Designing a minibinder against the UPF0434 protein F4110_06220

The site on the bacterial UPF0434 protein F4110_06220 poses a problem of mixed chemistry. Leucines, isoleucines and prolines from a short helix and neighboring loops lie among charged side chains, many of them acidic. A binder must cover the oily surface while accommodating those charges and the exposed backbone of the loops. All structures and binding effects described here are computed predictions, and none has been measured.

Target sequence: MTLEARLLEILACPSDKGPLLYFPDEGGLYNPRLRLLYRVEDGIPVMLLDEAVPVDDPEHERLLAKAEADGVGPTFEADRAGGPES

Starting design: QRHHRLSFRERVRMAITLLNQIVVSDSPTNRQKAEELLEELLEEALEEGEEELERLKEAVMAQLPASPESREARRILRRIVRRVRRRFRRQ

Structure prediction before any mutation:
Amino acid sequence: MTLEARLLEILACPSDKGPLLYFPDEGGLYNPRLRLLYRVEDGIPVMLLDEAVPVDDPEHERLLAKAEADGVGPTFEADRAGGPES
Amino acid sequence: QRHHRLSFRERVRMAITLLNQIVVSDSPTNRQKAEELLEELLEEALEEGEEELERLKEAVMAQLPASPESREARRILRRIVRRVRRRFRRQ
């Protein structure tokens, strides 16, 4: 596995520090929580908040459906969601 | 097993991305993985010569902004460059 590919498997969003959904065929790393898309250029992710592209509702739904269809998981496991009762 | 060498511009961009991930990440595992990737990147540059490693380090340092987060990134880069140089001398 290339250095670029190994990097893409550990990336965190620079804004909320959470994991991203990687879409290699679209060259994008998506934050579904903040609806921000980061581009991958020449195999190297552009992890700059100023370069992030906001995603509207229809595109958000498309990307979530694509992630499910393609089996795209987060780049890493985020902390477990804790309920108020925890 | 090496498959691919990055160009100088690619190395600078990758190093900055890796440094930012090391500073930002809340995952100790992912921080360590990012450090290992940065070590590999710097080792590839050093294989081309000490001058190439120094040139890469200086280019990365120059592109980091003046901020507290960048101070930590610079510290990390200096530490990893030192480690890579030490390891290379033992070969």

The 91-residue binder meets the target with two helices. On the first, E10 and R13 lie against target I44, and R13 forms a salt bridge with target E41. Binder M14, T17 and L18 gather around target L7, while Q21 touches target L11 and hydrogen bonds to the backbone of A12. On the second helix, N30 and K33 meet target I10, L37 rests on target L3, R6 and L7, and E40 pairs with target R6. Each candidate is built on the best design so far, called the template, and compared with it.

The first candidate, R13W/Q21L, scores far below the template. The model cannot place it reliably on the target, so its contacts are unknown. Tryptophan cannot reproduce the salt bridge to target E41, and a leucine side chain cannot hydrogen bond to the A12 backbone. Either loss could be responsible.

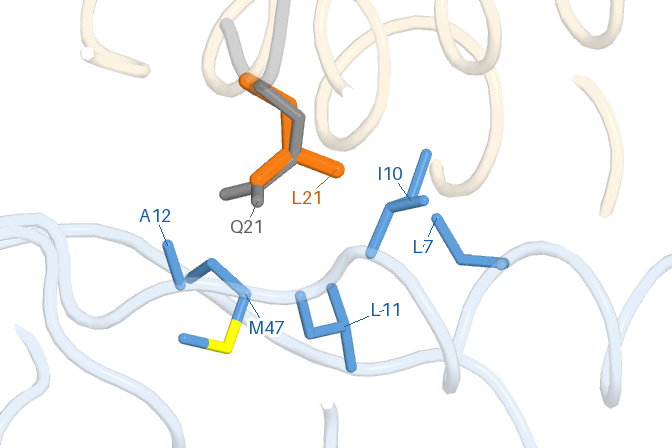
Q21L near target L7, I10, L11, A12 and M47, with the old side chain gray, the new one orange and target residues blue. Each close-up shows one of several predicted models, with close polar atoms joined by dashes; a bond that most other predictions lack is treated as absent in the text.

T17F/Q21L also underperforms in silico by a wide margin, again without a dependable binding mode. A bulky ring replaces the small threonine beside target L7. The repeated Q21L casts suspicion on the loss of glutamine, but does not isolate it.

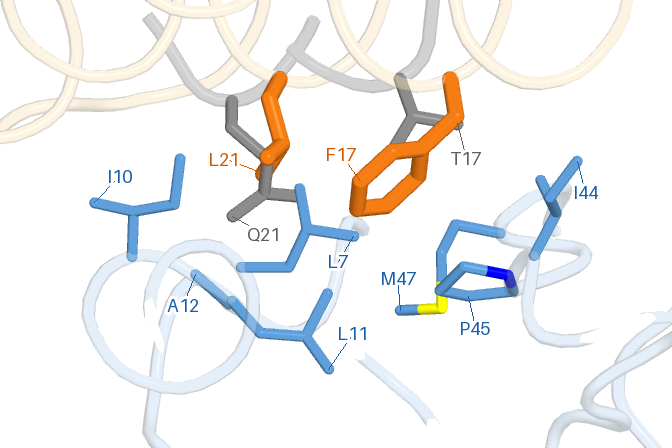
T17F/Q21L with target L7, I10, L11, A12, I44 and P45.

N30R/K33I outperforms the template in silico. Both second-helix positions keep their contact with target I10, and the longer arginine also reaches target F76. The binder shifts, bringing Q21 against target I10, while T17 and L18 ease away from target L7 and L37 leaves target L3. Isoleucine offers a nonpolar partner for I10, and arginine can lie along an aromatic ring, so either edit may help. Both enter the template.

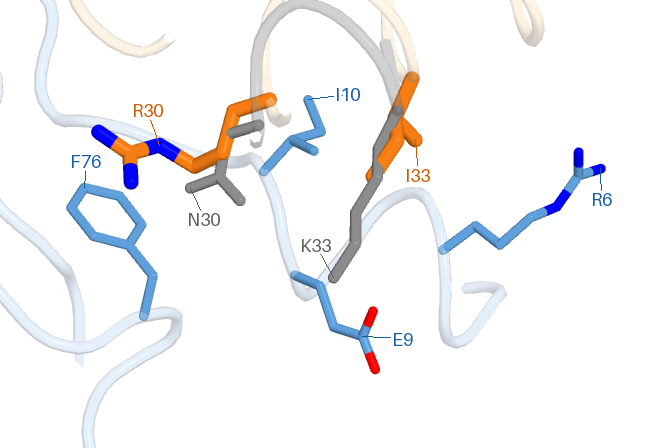
N30R/K33I with target R6, E9, I10 and F76.

With L37Y, the candidate scores below this new template. Leucine sat against target R6 and L7, whereas tyrosine keeps R6, leaves L7, and touches and hydrogen bonds to E4. Elsewhere, binder M14 gains target P45 and I33 gains target R6, but R13 loses target I44 and Q21 loses target I10. The new polar contact apparently does not repay the disturbed packing.

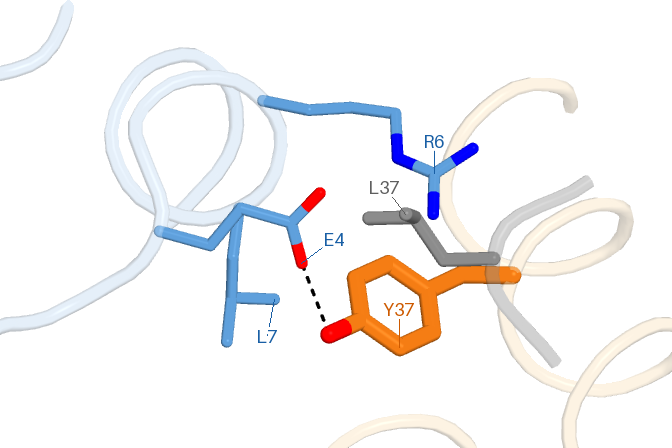
L37Y with target E4, R6 and L7.

I33F falls far below the template. The ring keeps target I10 and adds R6, and the binder moves, bringing M14 to target E4 and L18 to target L7. In exchange, R13 separates from target I44 and Q21 from target I10. An edit can gain local contacts and still fare badly, here perhaps because it reseats the whole binder.

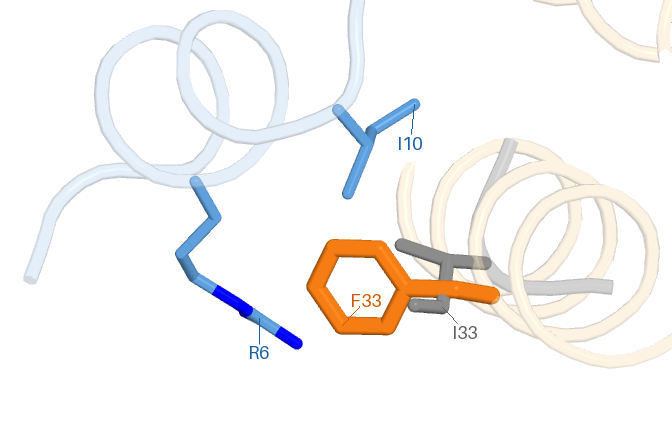
I33F with target R6 and I10.

V24I scores above the template. Valine, on the first helix, only grazed target P14 and K17, while isoleucine settles against target A12. The extra carbon probably lets the side chain reach this loop while keeping the same branched, nonpolar character. The edit is carried forward.

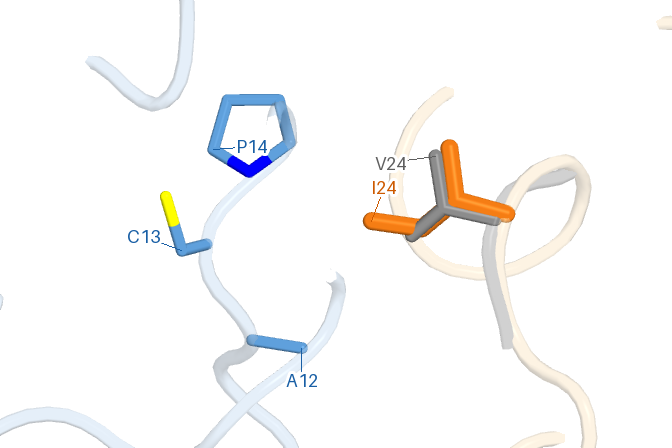
V24I with target A12, C13 and P14.

M14K/L18F underperforms heavily in silico. Methionine spanned target L7, I44 and P45, and lysine retains only I44. Phenylalanine makes fuller contact with target L7 than the leucine did. Placing a charge in this oily patch is a plausible cost, although the ring could contribute too.

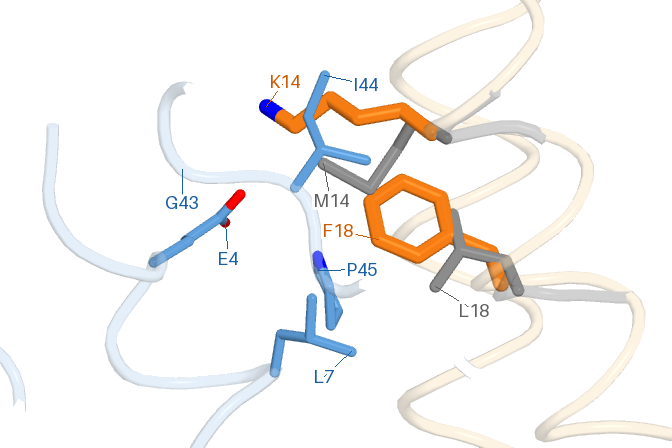
M14K/L18F with target E4, L7, G43, I44 and P45.

L18G puts the candidate far below the template. Leucine only brushed target L7, and glycine makes no lasting contact, a difference that seems too small to explain the result. Glycine tends to destabilize helices, so the cost may lie within the binder's first helix.

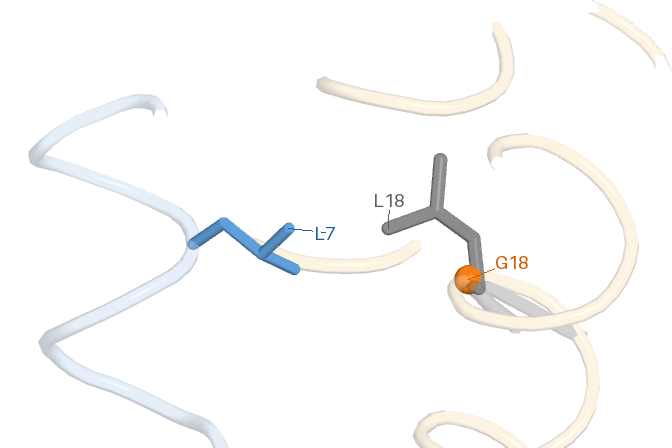
L18G beside target L7.

E10L/Q21I scores far below the template as well, and the model finds no trustworthy placement for it. Binder E10 lay against target I44, close to the like charge of D42, and leucine would remove that repulsion. Isoleucine, however, gives up the amide with which Q21 bonded to the target A12 backbone while touching I10 and L11. The two effects cannot be separated.

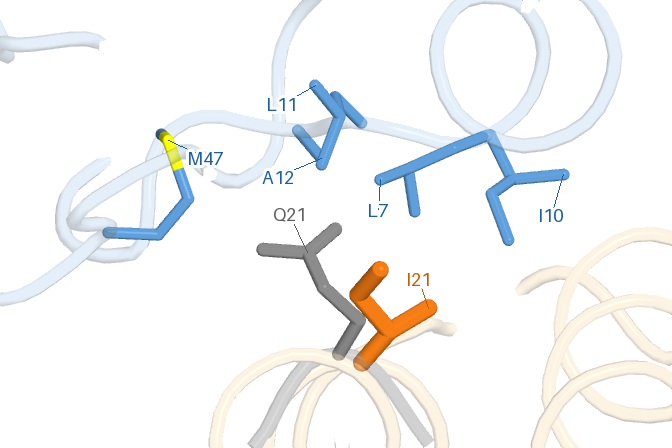
Q21I with target L7, I10, L11, A12 and M47.

R2E scores about level with the template and is not kept. This position lies in a loop at the start of the binder, and neither side chain has a persistent contact with the target, which fits the indifference to a charge reversal.

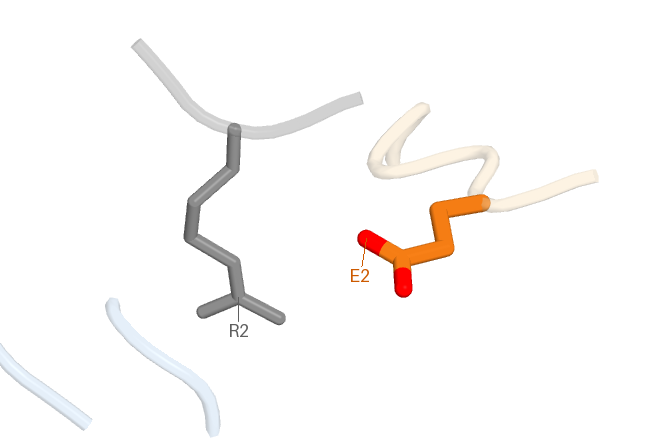
R2E, with the old binder laid onto the new pose and no target residue close enough to be drawn.

For Q21Y/I33W, the result is a large underperformance in silico, with no reliable complex to inspect. Large rings replace the glutamine at target I10, L11 and A12 and the isoleucine at target R6 and I10. Crowding around I10 and loss of the backbone hydrogen bond are both possible causes.

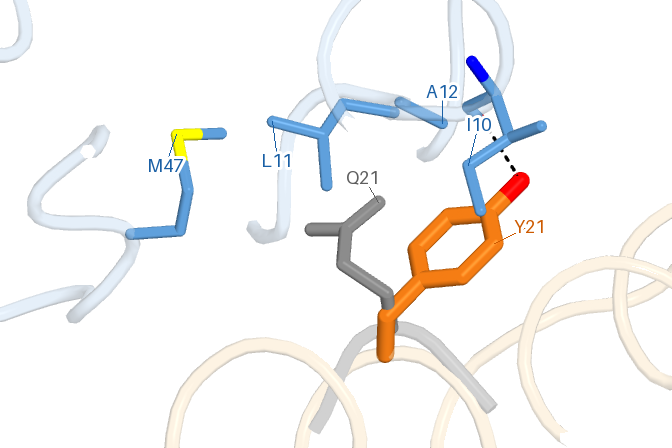
Q21Y with target I10, L11, A12 and M47.

M14R scores below the template. Arginine forms a salt bridge with target E4, and binder I24 gains target P14, but methionine's contacts with target L7, I44 and P45 all disappear. An exposed ion pair competes with water, and it seems a poor trade for covering these nonpolar residues.

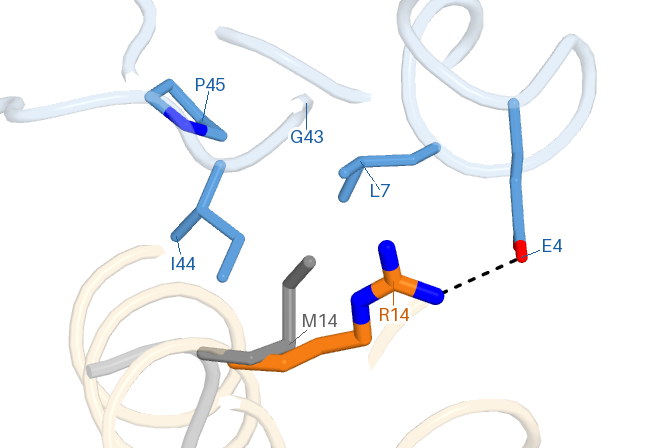
M14R with target E4, L7, G43, I44 and P45.

L37A underperforms sharply in silico. Alanine hardly reaches target R6 and L7, where leucine fitted, and binder Q21 loses target I10. Alanine is well suited to helices, so the missing nonpolar bulk is a likelier explanation than a weakened fold.

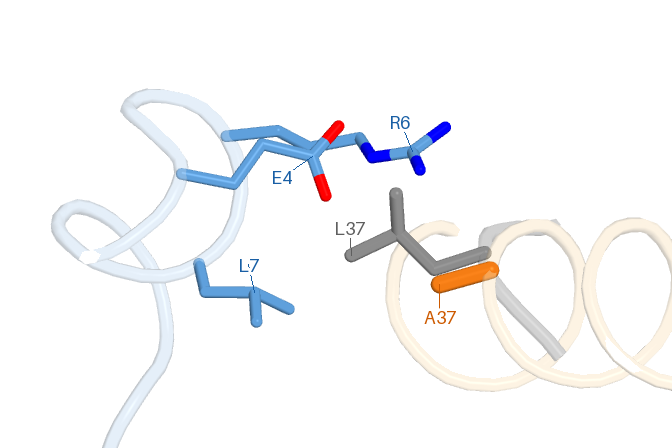
L37A with target E4, R6 and L7.

M14Y/Q21I lands far below the template and yields no credible docked structure. It replaces both the flexible methionine at target L7, I44 and P45 and the glutamine that bonds to the target A12 backbone. Every candidate so far that lacks Q21 has lost a dependable pose, though each also carries a second edit.

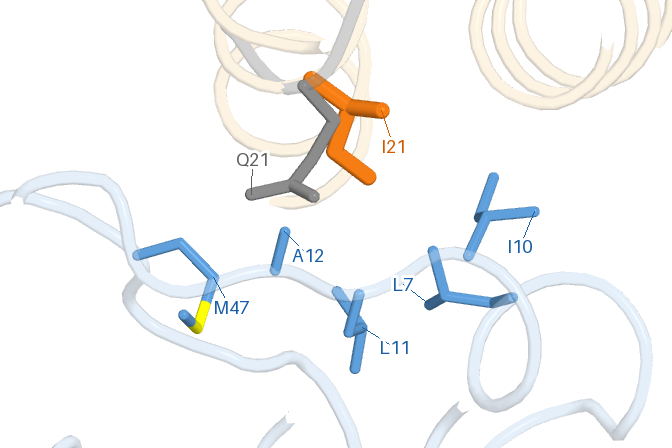
Q21I with target L7, I10, L11, A12 and M47.

E10F/L37K underperforms the template in silico. Phenylalanine removes the charge near target D42, keeps I44 and adds G43. Lysine preserves leucine's contacts with target R6 and L7 and adds a salt bridge to E4. These contacts look favorable and do not explain the outcome, which cannot be assigned to either edit.

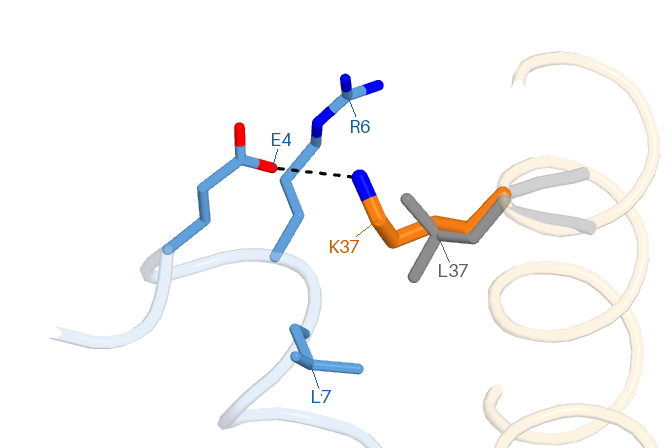
L37K with target E4, R6 and L7.

M14F scores far below the template. The ring still meets target L7 and I44 but misses P45. Being nonpolar therefore seems insufficient at this position. Lysine and arginine also missed P45, which suggests that a flexible, uncharged chain is best able to span the whole patch.

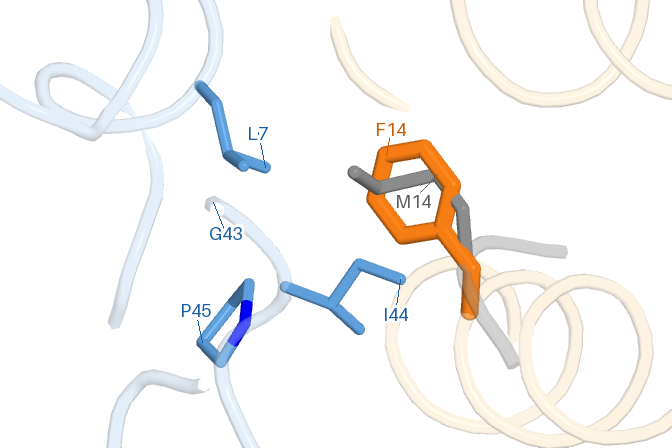
M14F with target L7, G43, I44 and P45.

E10Q/P65G outperforms the template in silico. Glutamine keeps the contact with target I44 and replaces the like-charge approach to D42 with a hydrogen bond to that residue's backbone. Position 65, in a binder loop, makes no sustained target contact as proline or glycine. The interface chemistry points to E10Q, but an indirect effect of P65G cannot be excluded. Both join the template.

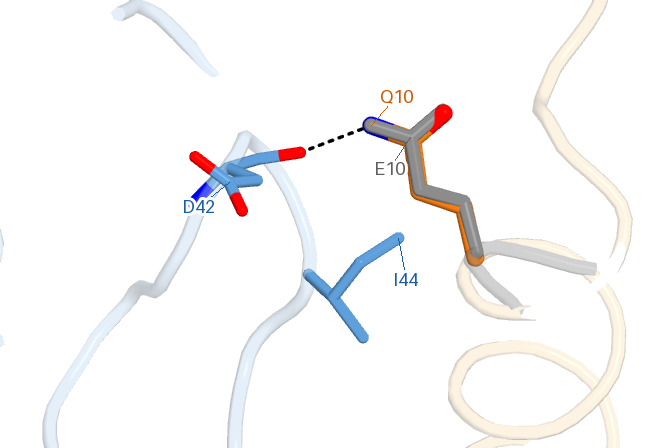
E10Q with target D42 and I44.

R30E drops the candidate far below the template. Glutamate still touches target I10 and F76, yet binder Q10 loses its hydrogen bond to the target D42 backbone and Q21 loses target I10. Acidic target residues such as E9 lie nearby, so a negative charge here may be repelled and unsettle the wider interface.

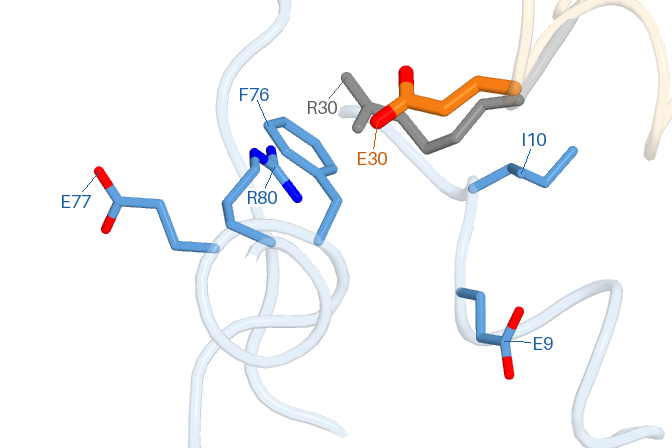
R30E with target E9, I10, F76, E77 and R80.

I33W/E40R scores below the template. Tryptophan keeps target R6 and I10 and adds E9, while arginine forfeits the salt bridge to target R6 and only skims E4. The lost ion pair is a likely cost, though the ring may share the blame. Because this candidate takes a smaller fall than I33F did, size alone is unlikely to explain the behavior of position 33.

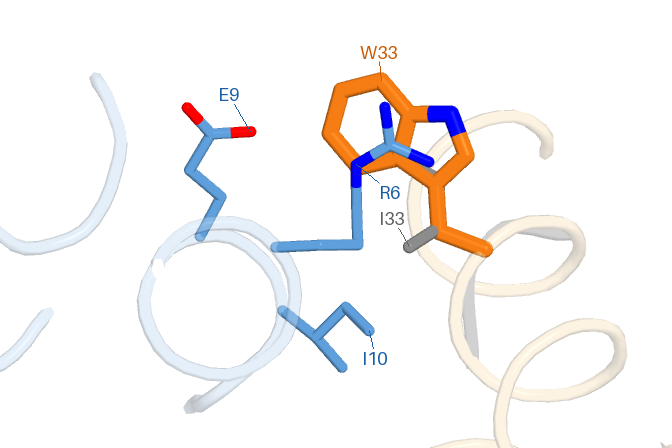
I33W with target R6, E9 and I10.

The best design overall carries E10Q/V24I/N30R/K33I/P65G. It scores far above the starting design, and its interface is predicted with confidence.

Final design: QRHHRLSFRQRVRMAITLLNQIVISDSPTRRQIAEELLEELLEEALEEGEEELERLKEAVMAQLGASPESREARRILRRIVRRVRRRFRRQ

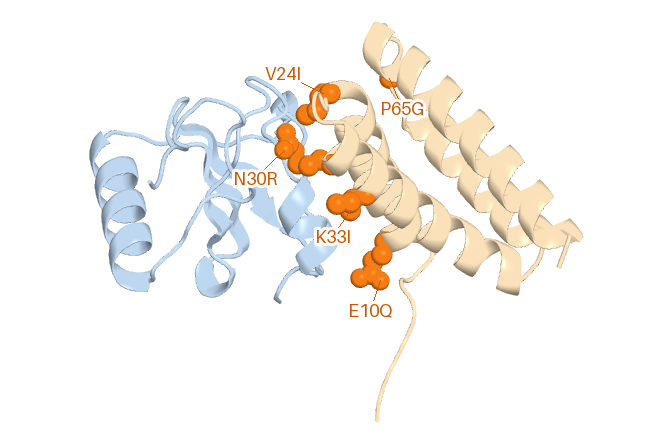
The whole final complex, with the target pale blue, the binder pale orange and the side chains that differ from the start as orange spheres.

The predictions favor a binder that covers target L7, I10, I44 and P45 with well-fitted side chains. On the first helix, that means a flexible methionine at position 14, spanning L7, I44 and P45. On the second, it means isoleucine at 33 against target R6 and I10, A34 beside I10, and leucine at 37 against R6 and L7. Position 30, at target I10 and F76, does much better with arginine than with glutamate. Isoleucine is preferred to valine at 24, although it is not among the main contacts of the final model.

Around this core, the models favor neutral polar groups that meet the target's backbone: binder Q10 at D42, T17 at P45 and Q21 at A12, though none was edited alone. Binder R13 and E40 supply opposite charges to target E41 and R6. The predictions argue against acids near the target's acidic residues, aromatic rings at 14, 33 or 37, alanine at 37, glycine at 18 and replacing Q21. They also give no support to reaching for target E4, since every candidate that gains a hydrogen bond or salt bridge there scores below its template.